Mutating a nanobody against an ABM domain-containing protein

The target is an ABM domain-containing protein from Actinomycetota.

Target sequence: MLIVAGHLTVAATQREAYLAGCERVVEQARRMPGCLDFAISADRVDPQRINVFERWRSRTELEAFRGDGPDDAASGALLGAAVAEYDVAAERSLTGADLE

Starting nanobody, numbered sequentially along its chain: QVQLQESGGGLVQPGSSLRLSCAASGFSFDDYAMHWVRQAPGKGPEWVSIIIIALNYINYATSVKGRFSISRDNPSKTLYLQMNSLRPEDSAVYYCARSRLDVDNLYSLDNLDYRGQGTQVTVSS

Backbone model:
């Protein structure tokens, strides 16, 4: 299991358009069998910041989703990115729910 | 070692299509931003397109948007630029290049750490 998390930076005036252009990729990811969680969200404090969170069952399933890359151009320039992949060694449910 | 080798350029008429290829070795595409950059005679280099697989991100220069399409094939480590509806102003040497993702401006040509030798595209009637 792995997590992809961090943030993107866009111009504040372009953030809503950028996020609207992401709706299709979020819907596609959430339909993938190995996608356990997938979110691209506006930060409530910094108007240039977009938060990214993905959780995948395996690297193979993540790479199958990424494929040859996206079909559509982004609606705004990506000014910066700080996103990493994390291999999950262990997990413990805080709410008692089944995480799968 | 990191190598990038472009091919597929040529002399074509306006309205034609060309597909450029860039063979990459010595690194994983998933770890970098991949770019197409072009340079016409007597002009500075111009950014054309970017693809970042890990971020599901593609973008284009306004001058080529809707006509050019960037893509890749992971098994062969090949980057492509499909160029449709070519115009005389598209005439240039086209380079594929890469940059790290942890830079201040992904569109700055100063952040390209490797580029190929280039392939010539000439659009002339």
């Amino acid at each position: 299991m792995l997590i992809v998390a961090g943030h993107l930076t866009v111009a504040a005036t372009q953030r809503e358009a950028y996020l609207a252009g992401c709706e299709r990729v979020v819907e596609q990811a959430r339909r993938m069998p190995g996608c356990l969680d997938f979110a691209i969200s506006a930060d409530r404090v910094d108007p240039q910041r977009i938060n990214v969170f993905e959780r995948w069952r395996s690297r193979t399933e993540l790479e199958a989703f990424r494929g040859d890359g996206p079909d559509d151009a982004a609606s705004g320039a990506l000014l910066g990115a700080a996103v990493a992949e994390y291999d999950v060694a262990a997990e413990r449910s805080l709410t008692g729910a089944d995480l799968e | 070692q990191v190598q990038l080798q472009e091919s597929g350029g040529g002399l074509v008429q306006p309205g034609s299509s060309l597909r450029l290829s860039c063979a990459a070795s010595g690194f994983s595409f998933d770890d970098y931003a991949m770019h197409w950059v072009r340079q016409a005679p007597g002009k500075g280099p111009e950014w054309v397109s970017i693809i970042i697989i890990a971020l599901n991100y593609i973008n284009y220069a306004t001058s080529v948007k809707g006509r050019f399409s960037i893509s890749r094939d992971n098994p062969s480590k090949t980057l492509y630029l499909q160029m449709n509806s070519l115009r005389p102003e598209d005439s240039a040497v086209y380079y594929c290049a890469r940059s790290r993702l942890d830079v201040d401006n992904l569109y700055s040509l100063d952040n390209l750490d490797y580029r190929g030798q280039g392939t010539q595209v000439t659009v002339s009637s």

Every structure and binding outcome here is computed rather than measured.

Problem 1. In the binder, CDR2 residue Ile58 rests against target Pro70 and Ala73, while CDR3 residue Leu101 grazes target Ala81. Is predicted binding lower or higher after Ile58Thr + Leu101Ile?

Solution. Much lower, with no reliable pose, so the starting design stays. The smaller, polar threonine may cover this nonpolar target loop poorly, but the two mutations' effects are not separated.

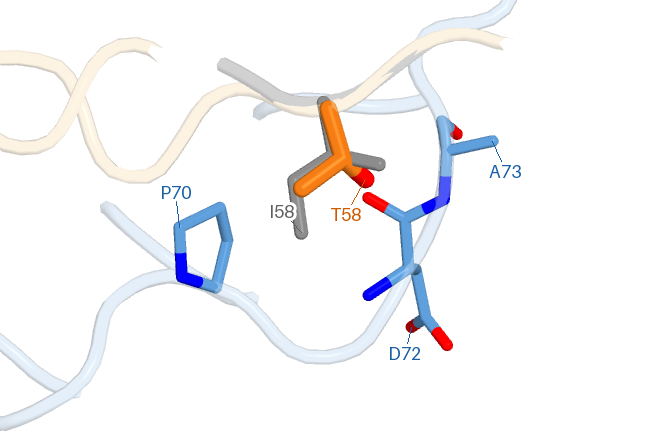
Ile58Thr overlaid on the earlier pose near target Pro70, Asp72 and Ala73, with the old side chain gray, the new one orange and target residues blue. The close-ups each come from a single predicted structure, whose polar contacts are dashed; the text goes by what most predictions agree on, which may be fewer bonds.

Problem 2. In CDR3, Asp102 has no stable target contact, and Leu106 lies against target Leu78. What is the predicted verdict on Asp102Asn + Leu106Phe?

Solution. Strongly beneficial, and both mutations are carried forward. Asn102 meets target Ala82, and Phe106 covers target Leu78, Gly80 and Ala81. Backbone hydrogen bonds join binder Asn105 and Phe106 to target Leu79, and binder Val103 to target Ala81, suggesting that CDR3 pairs with a strand edge. Framework Asn74 also bonds to target Asp68. The broader ring, the lost charge or both could be responsible.

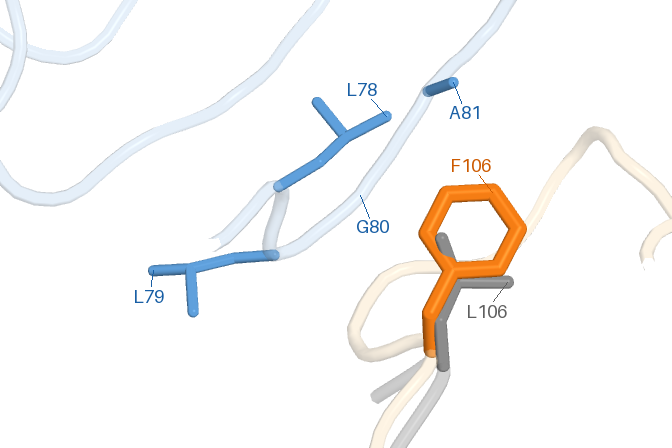
Leu106Phe beside target Leu78, Leu79, Gly80 and Ala81.

Problem 3. CDR2 residue Tyr57 contacts target Tyr18, Ala74, Ala77 and Leu78, and hydrogen-bonds to the target backbone at Gly76 and Leu78. Would the Tyr57Ser variant bind less well than the best design so far?

Solution. Yes, far less well in the prediction. Ser57 only brushes target Leu78, and binder Ile58 and Tyr60 lose target Ala73. New contacts elsewhere apparently cannot replace the large ring.

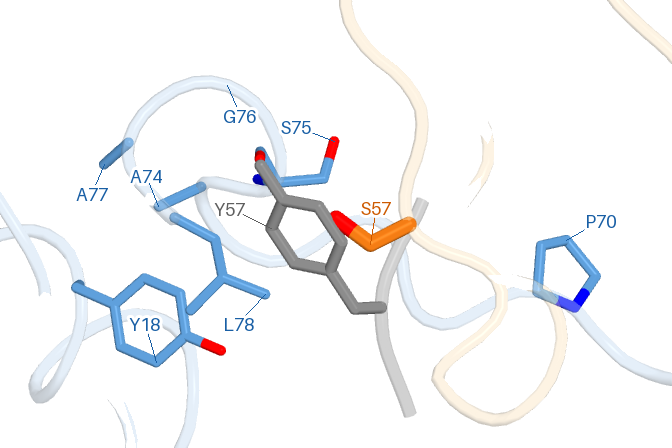
Tyr57Ser among target Tyr18, Ala74, Gly76, Ala77 and Leu78.

Problem 4. CDR2 residue Leu55 sits against target Leu8 and Val83, binder Asn59 skims the target loop around Ala74, and binder Val103 shares a backbone bond with target Ala81. Is Leu55Val + Asn59Met + Val103Trp an upgrade or a downgrade?

Solution. A large predicted downgrade, without a dependable pose. Valine may be too short or tryptophan too bulky, but no single cause is isolated.

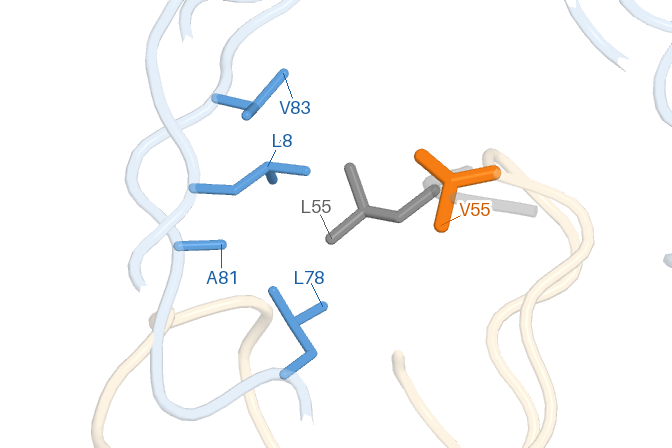
Leu55Val overlaid on the earlier pose near target Leu8 and Val83.

Problem 5. CDR2 residue Ile52 lightly touches target Leu78. Is modelled binding lower or higher after Ile52Trp?

Solution. Much lower, and the binder cannot be placed confidently. The indole ring may crowd the interface or distort CDR2, since light contact need not mean spare room.

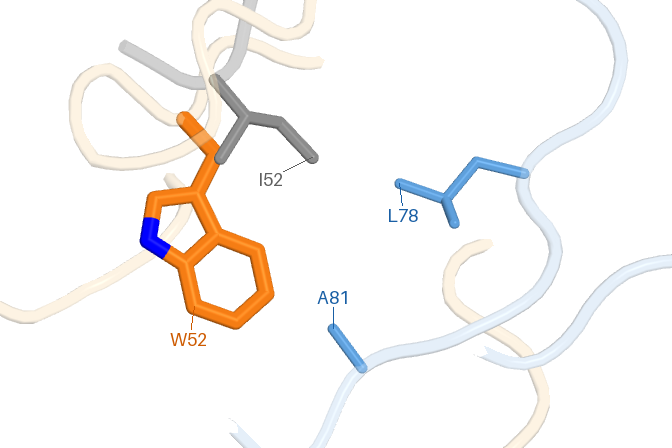
Ile52Trp near target Leu78 and Ala81.

Problem 6. In CDR2, Leu55 contacts target Leu8 and Val83, Asn56 meets Val25 on a target helix, and Asn59 makes only glancing contacts. What is the verdict on Leu55Trp + Asn56Ile + Asn59Tyr?

Solution. It is predicted to be strongly detrimental, with no trustworthy pose. The added bulk plausibly overfills the site.

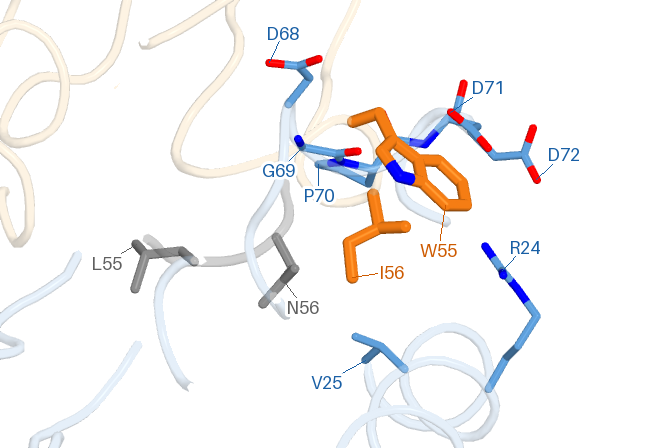
Leu55Trp + Asn56Ile overlaid on the earlier pose near target Arg24, Val25 and Asp68 through Asp72.

Problem 7. Binder Leu55 and Asn56 still face nonpolar target residues Leu8, Val83 and Val25. Would Leu55Trp + Asn56Met bind less well than the best design so far?

Solution. Yes, far weaker binding is expected, and no clear pose emerges. Trp55 is a suspect shared with the previous variant, though it is not tested alone.

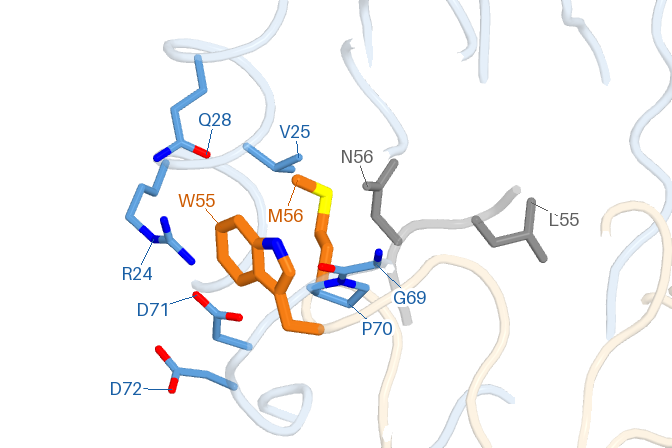
Leu55Trp + Asn56Met overlaid on the earlier pose near target Arg24, Val25, Gln28 and Pro70.

Problem 8. Binder Leu55 reaches the target strand residues Leu8 and Val83. Is Leu55Ile an upgrade or a downgrade?

Solution. A large computed downgrade. Ile55 touches the same residues, so the contacts do not explain it. Branching closer to the backbone may spoil the fit.

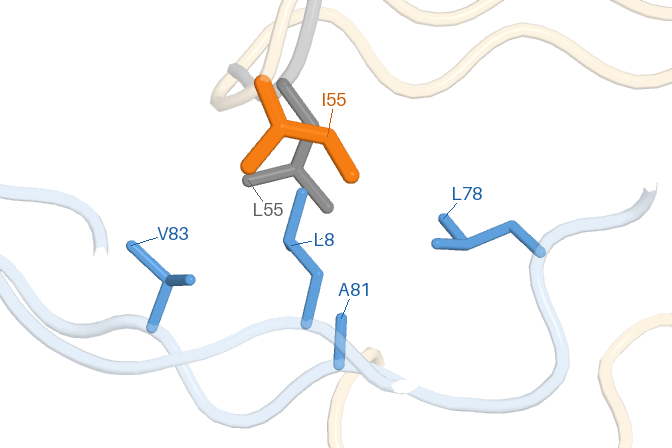
Leu55Ile beside target Leu8, Leu78, Ala81 and Val83.

Problem 9. Binder Asn56 lies against target Val25, and binder Leu101 just reaches target Ala81. Is predicted binding lower or higher after Asn56Ile + Leu101Phe?

Solution. Much lower, leaving the pose uncertain. Position 56 may need a polar group, or Phe101 may disturb CDR3.

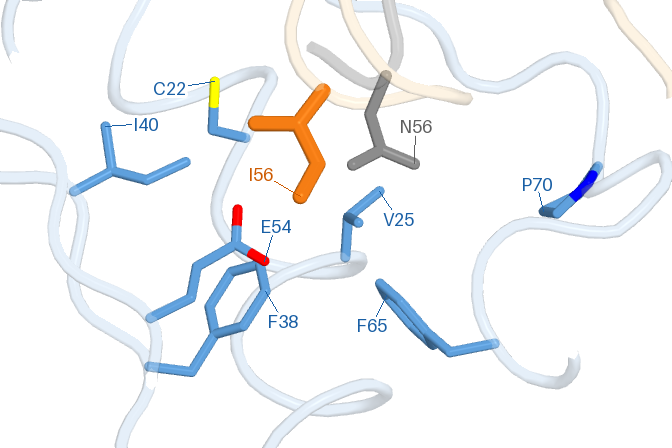
Asn56Ile among target Val25, Phe38, Glu54 and Phe65.

Problem 10. CDR2 residue Ala54 grazes target Arg66. What is the verdict on Ala54Gly?

Solution. Strongly detrimental in the model. Gly54 still grazes that arginine and binder Tyr107 gains a hydrogen bond, but binder Tyr57, Tyr60 and Arg72 lose their packing against target Ala74, Ala73 and Asp68, respectively. Glycine's flexibility may loosen CDR2.

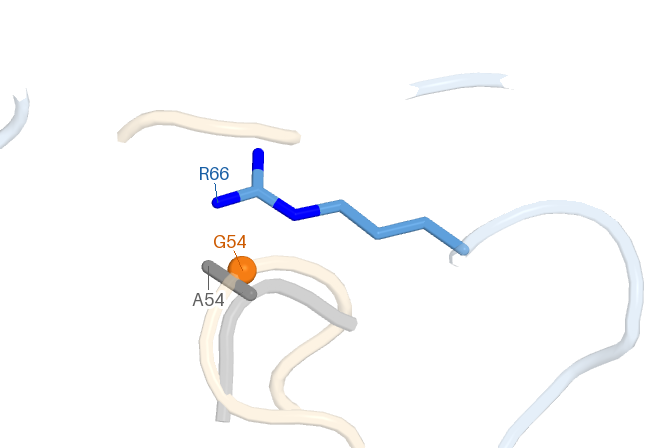
Ala54Gly beside target Arg66.

Problem 11. Binder Ala54 brushes target Arg66, binder Asn56 contacts target Val25, and binder Phe106 lines the target strand from Leu78 to Ala81. Would Ala54Tyr + Asn56Tyr + Phe106His bind less well than the best design so far?

Solution. Yes, predicted binding is far poorer, with no reliable pose. Two new rings may crowd CDR2, or histidine may be too polar for the strand.

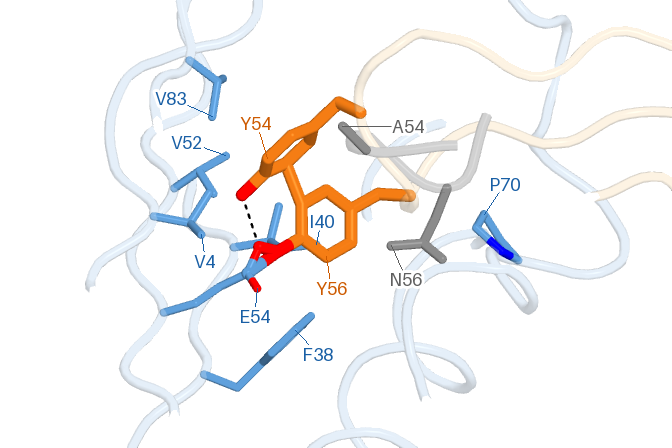
Ala54Tyr + Asn56Tyr near target Phe38, Val52, Glu54 and Val83.

Problem 12. Binder Asn56 has just target Val25 as a packing partner. Is Asn56Tyr alone an upgrade or a downgrade?

Solution. A predicted upgrade, and it is carried forward. Tyr56 contacts target Val25, Phe38, Glu54, Phe65 and Arg66, and hydrogen-bonds to that glutamate. A ring with a polar tip seems to suit this partly aromatic pocket. Binder Ile53 also gains target Gly69, and binder Tyr107 bonds to the backbone of target Leu78. The previous variant's loss therefore involves its other mutations.

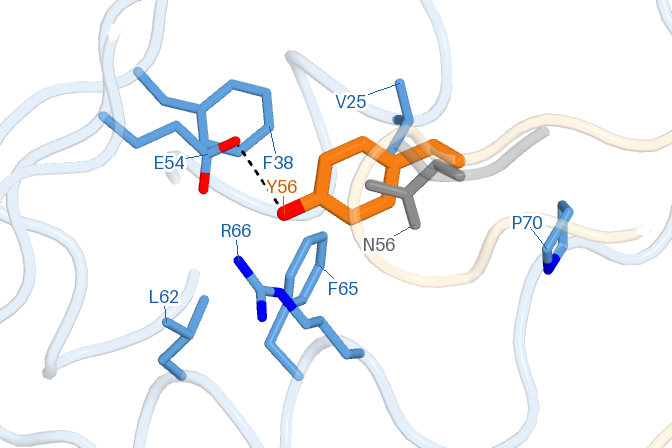
Asn56Tyr among target Val25, Phe38, Glu54, Phe65 and Arg66.

Problem 13. Binder Ala54 now skims target Glu54 and Arg66, while binder Leu101 skims target Ala81. Is expected binding lower or higher after Ala54Glu + Leu101Ile?

Solution. Much lower, with no convincing pose to explain why. The new carboxylate might be repelled by target Glu54.

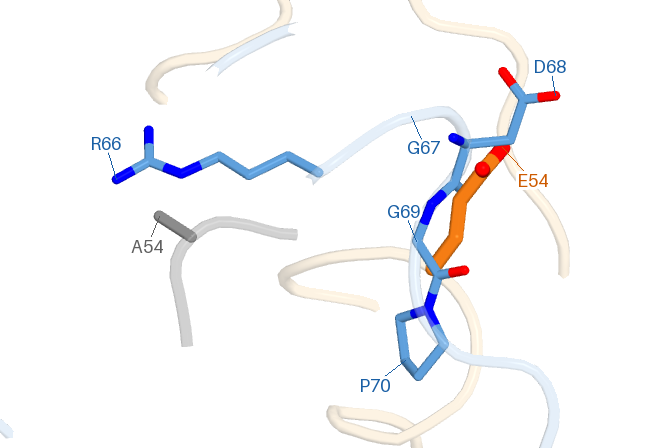
Ala54Glu overlaid on the earlier pose near target Arg66 through Pro70.

Problem 14. Binder Ala54 lightly touches opposite charges, target Glu54 and Arg66. What is the verdict on Ala54Glu alone?

Solution. Strongly detrimental, as computed. The new glutamate rests against target Arg66, but the pose shifts and binder Asn74 loses its hydrogen bonds to target Gly67 and Asp68. Those losses may outweigh the added contact.

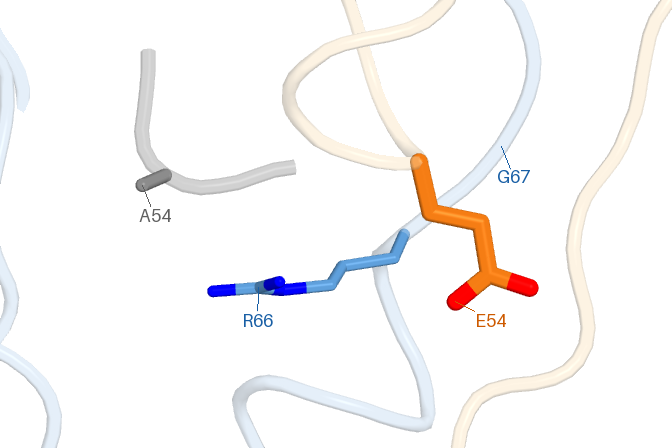
Ala54Glu near target Arg66 and Gly67, with the old binder overlaid on the new pose.

Problem 15. Binder Tyr56 occupies the pocket around target Phe38, while binder Val103 and Phe106 hold the target strand at Ala81 and Leu79. Would Tyr56Thr + Val103Ser + Phe106Leu bind less well than the best design so far?

Solution. Yes, far less well by prediction, and without a dependable pose. Removing both rings probably sacrifices much of the packing.

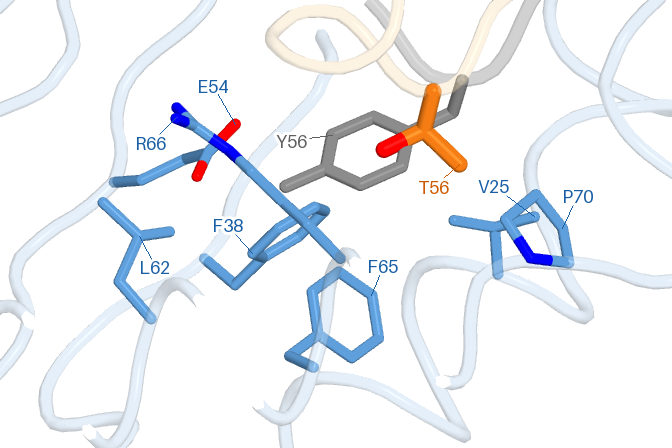
Tyr56Thr among target Val25, Phe38, Glu54 and Phe65.

Problem 16. Binder Ala54 grazes target Glu54 and Arg66, and binder Val103 bonds through its backbone to target Ala81. Is Ala54Glu + Val103Ala an upgrade or a downgrade?

Solution. A large modelled downgrade. Ala103 keeps the backbone bond and the new glutamate meets target Arg66, but the pose shifts. Binder Leu55, Tyr56 and Asn74 lose target Val83, Arg66 and Gly67, respectively. The glutamate may drive this, since it also shifts the pose alone.

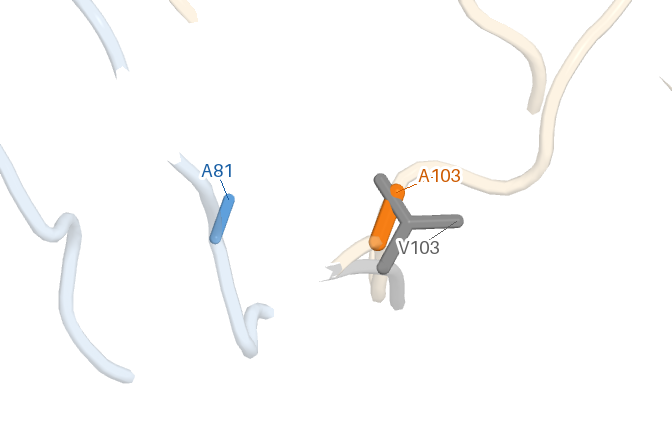
Val103Ala beside target Ala81.

Problem 17. Binder Ala54 brushes target Glu54 and Arg66. In CDR3, Arg100 has no stable target contact and Leu101 grazes target Ala81. Is predicted binding lower or higher after Ala54Glu + Arg100Ser + Leu101Ile?

Solution. Higher, and all three are carried forward. Binder Glu54 lies against the oppositely charged target Arg66, Ile101 skims target Ala81 and Val83, and binder Asn102 hydrogen-bonds to the backbone of target Val83. Binder Asp30 is no longer near the like-charged target Glu63.

Only Arg100Ser separates this variant from Problem 13, so it makes the difference in this combination. Ser100 has no steady target contact either, which suggests an indirect effect, perhaps on CDR3's shape.

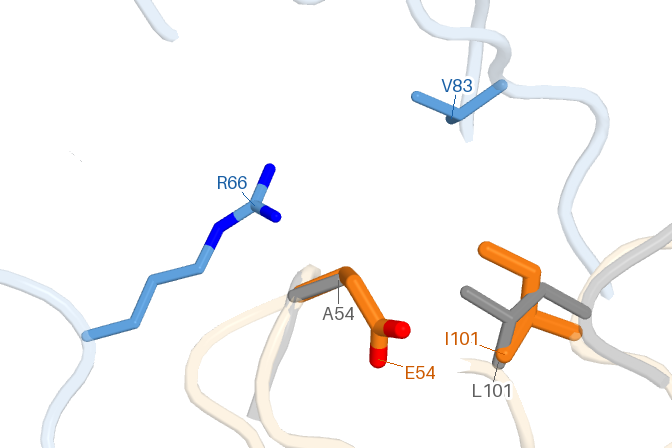
Ala54Glu + Leu101Ile with target Arg66 and Val83.

Problem 18. Binder Leu55 contacts target Leu8 and Val83, binder Tyr56 hydrogen-bonds to target Glu54 within its pocket, and binder Asn105 pairs backbones with target Leu79. What is the verdict on Leu55Met + Tyr56Phe + Asn105Ile?

Solution. Strongly detrimental in the prediction, with no clear pose. Phenylalanine lacks the hydrogen-bonding hydroxyl, though either other mutation could also be responsible.

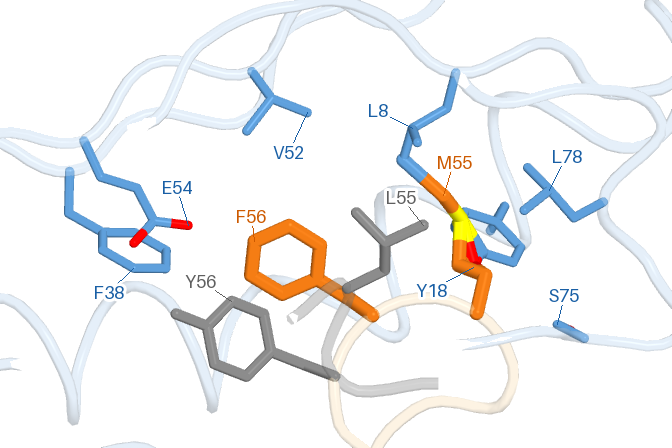
Leu55Met + Tyr56Phe near target Leu8, Tyr18, Phe38 and Glu54.

The best design overall comes from Problem 17. It carries Ala54Glu + Asn56Tyr + Arg100Ser + Leu101Ile + Asp102Asn + Leu106Phe, has a confidently modelled interface and is predicted to bind far better than the start.

Final sequence: QVQLQESGGGLVQPGSSLRLSCAASGFSFDDYAMHWVRQAPGKGPEWVSIIIIELYYINYATSVKGRFSISRDNPSKTLYLQMNSLRPEDSAVYYCARSSINVDNFYSLDNLDYRGQGTQVTVSS

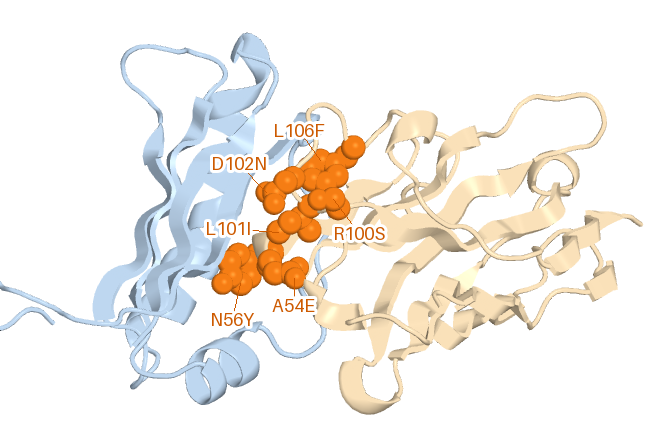
The final complex, with the target pale blue, the binder pale orange and side chains that differ from the start as orange spheres.

Against this target, the predictions favor an interface carried by CDR2 side chains and the CDR3 backbone. In CDR2, that means leucine at 55 against target Leu8 and Val83, tyrosines at 56 and 57 that both pack and hydrogen-bond, and probably a nonpolar residue at 58 against target Pro70. In CDR3, it means backbone bonds to target Leu79 and Ala81, accompanied by neutral Asn102 and aromatic Phe106.

Glutamate at binder position 54 is favored only alongside Ser100 and Ile101. The predictions disfavor tryptophan at 52, glycine at 54, serine at 57 and even the conservative change to isoleucine at 55.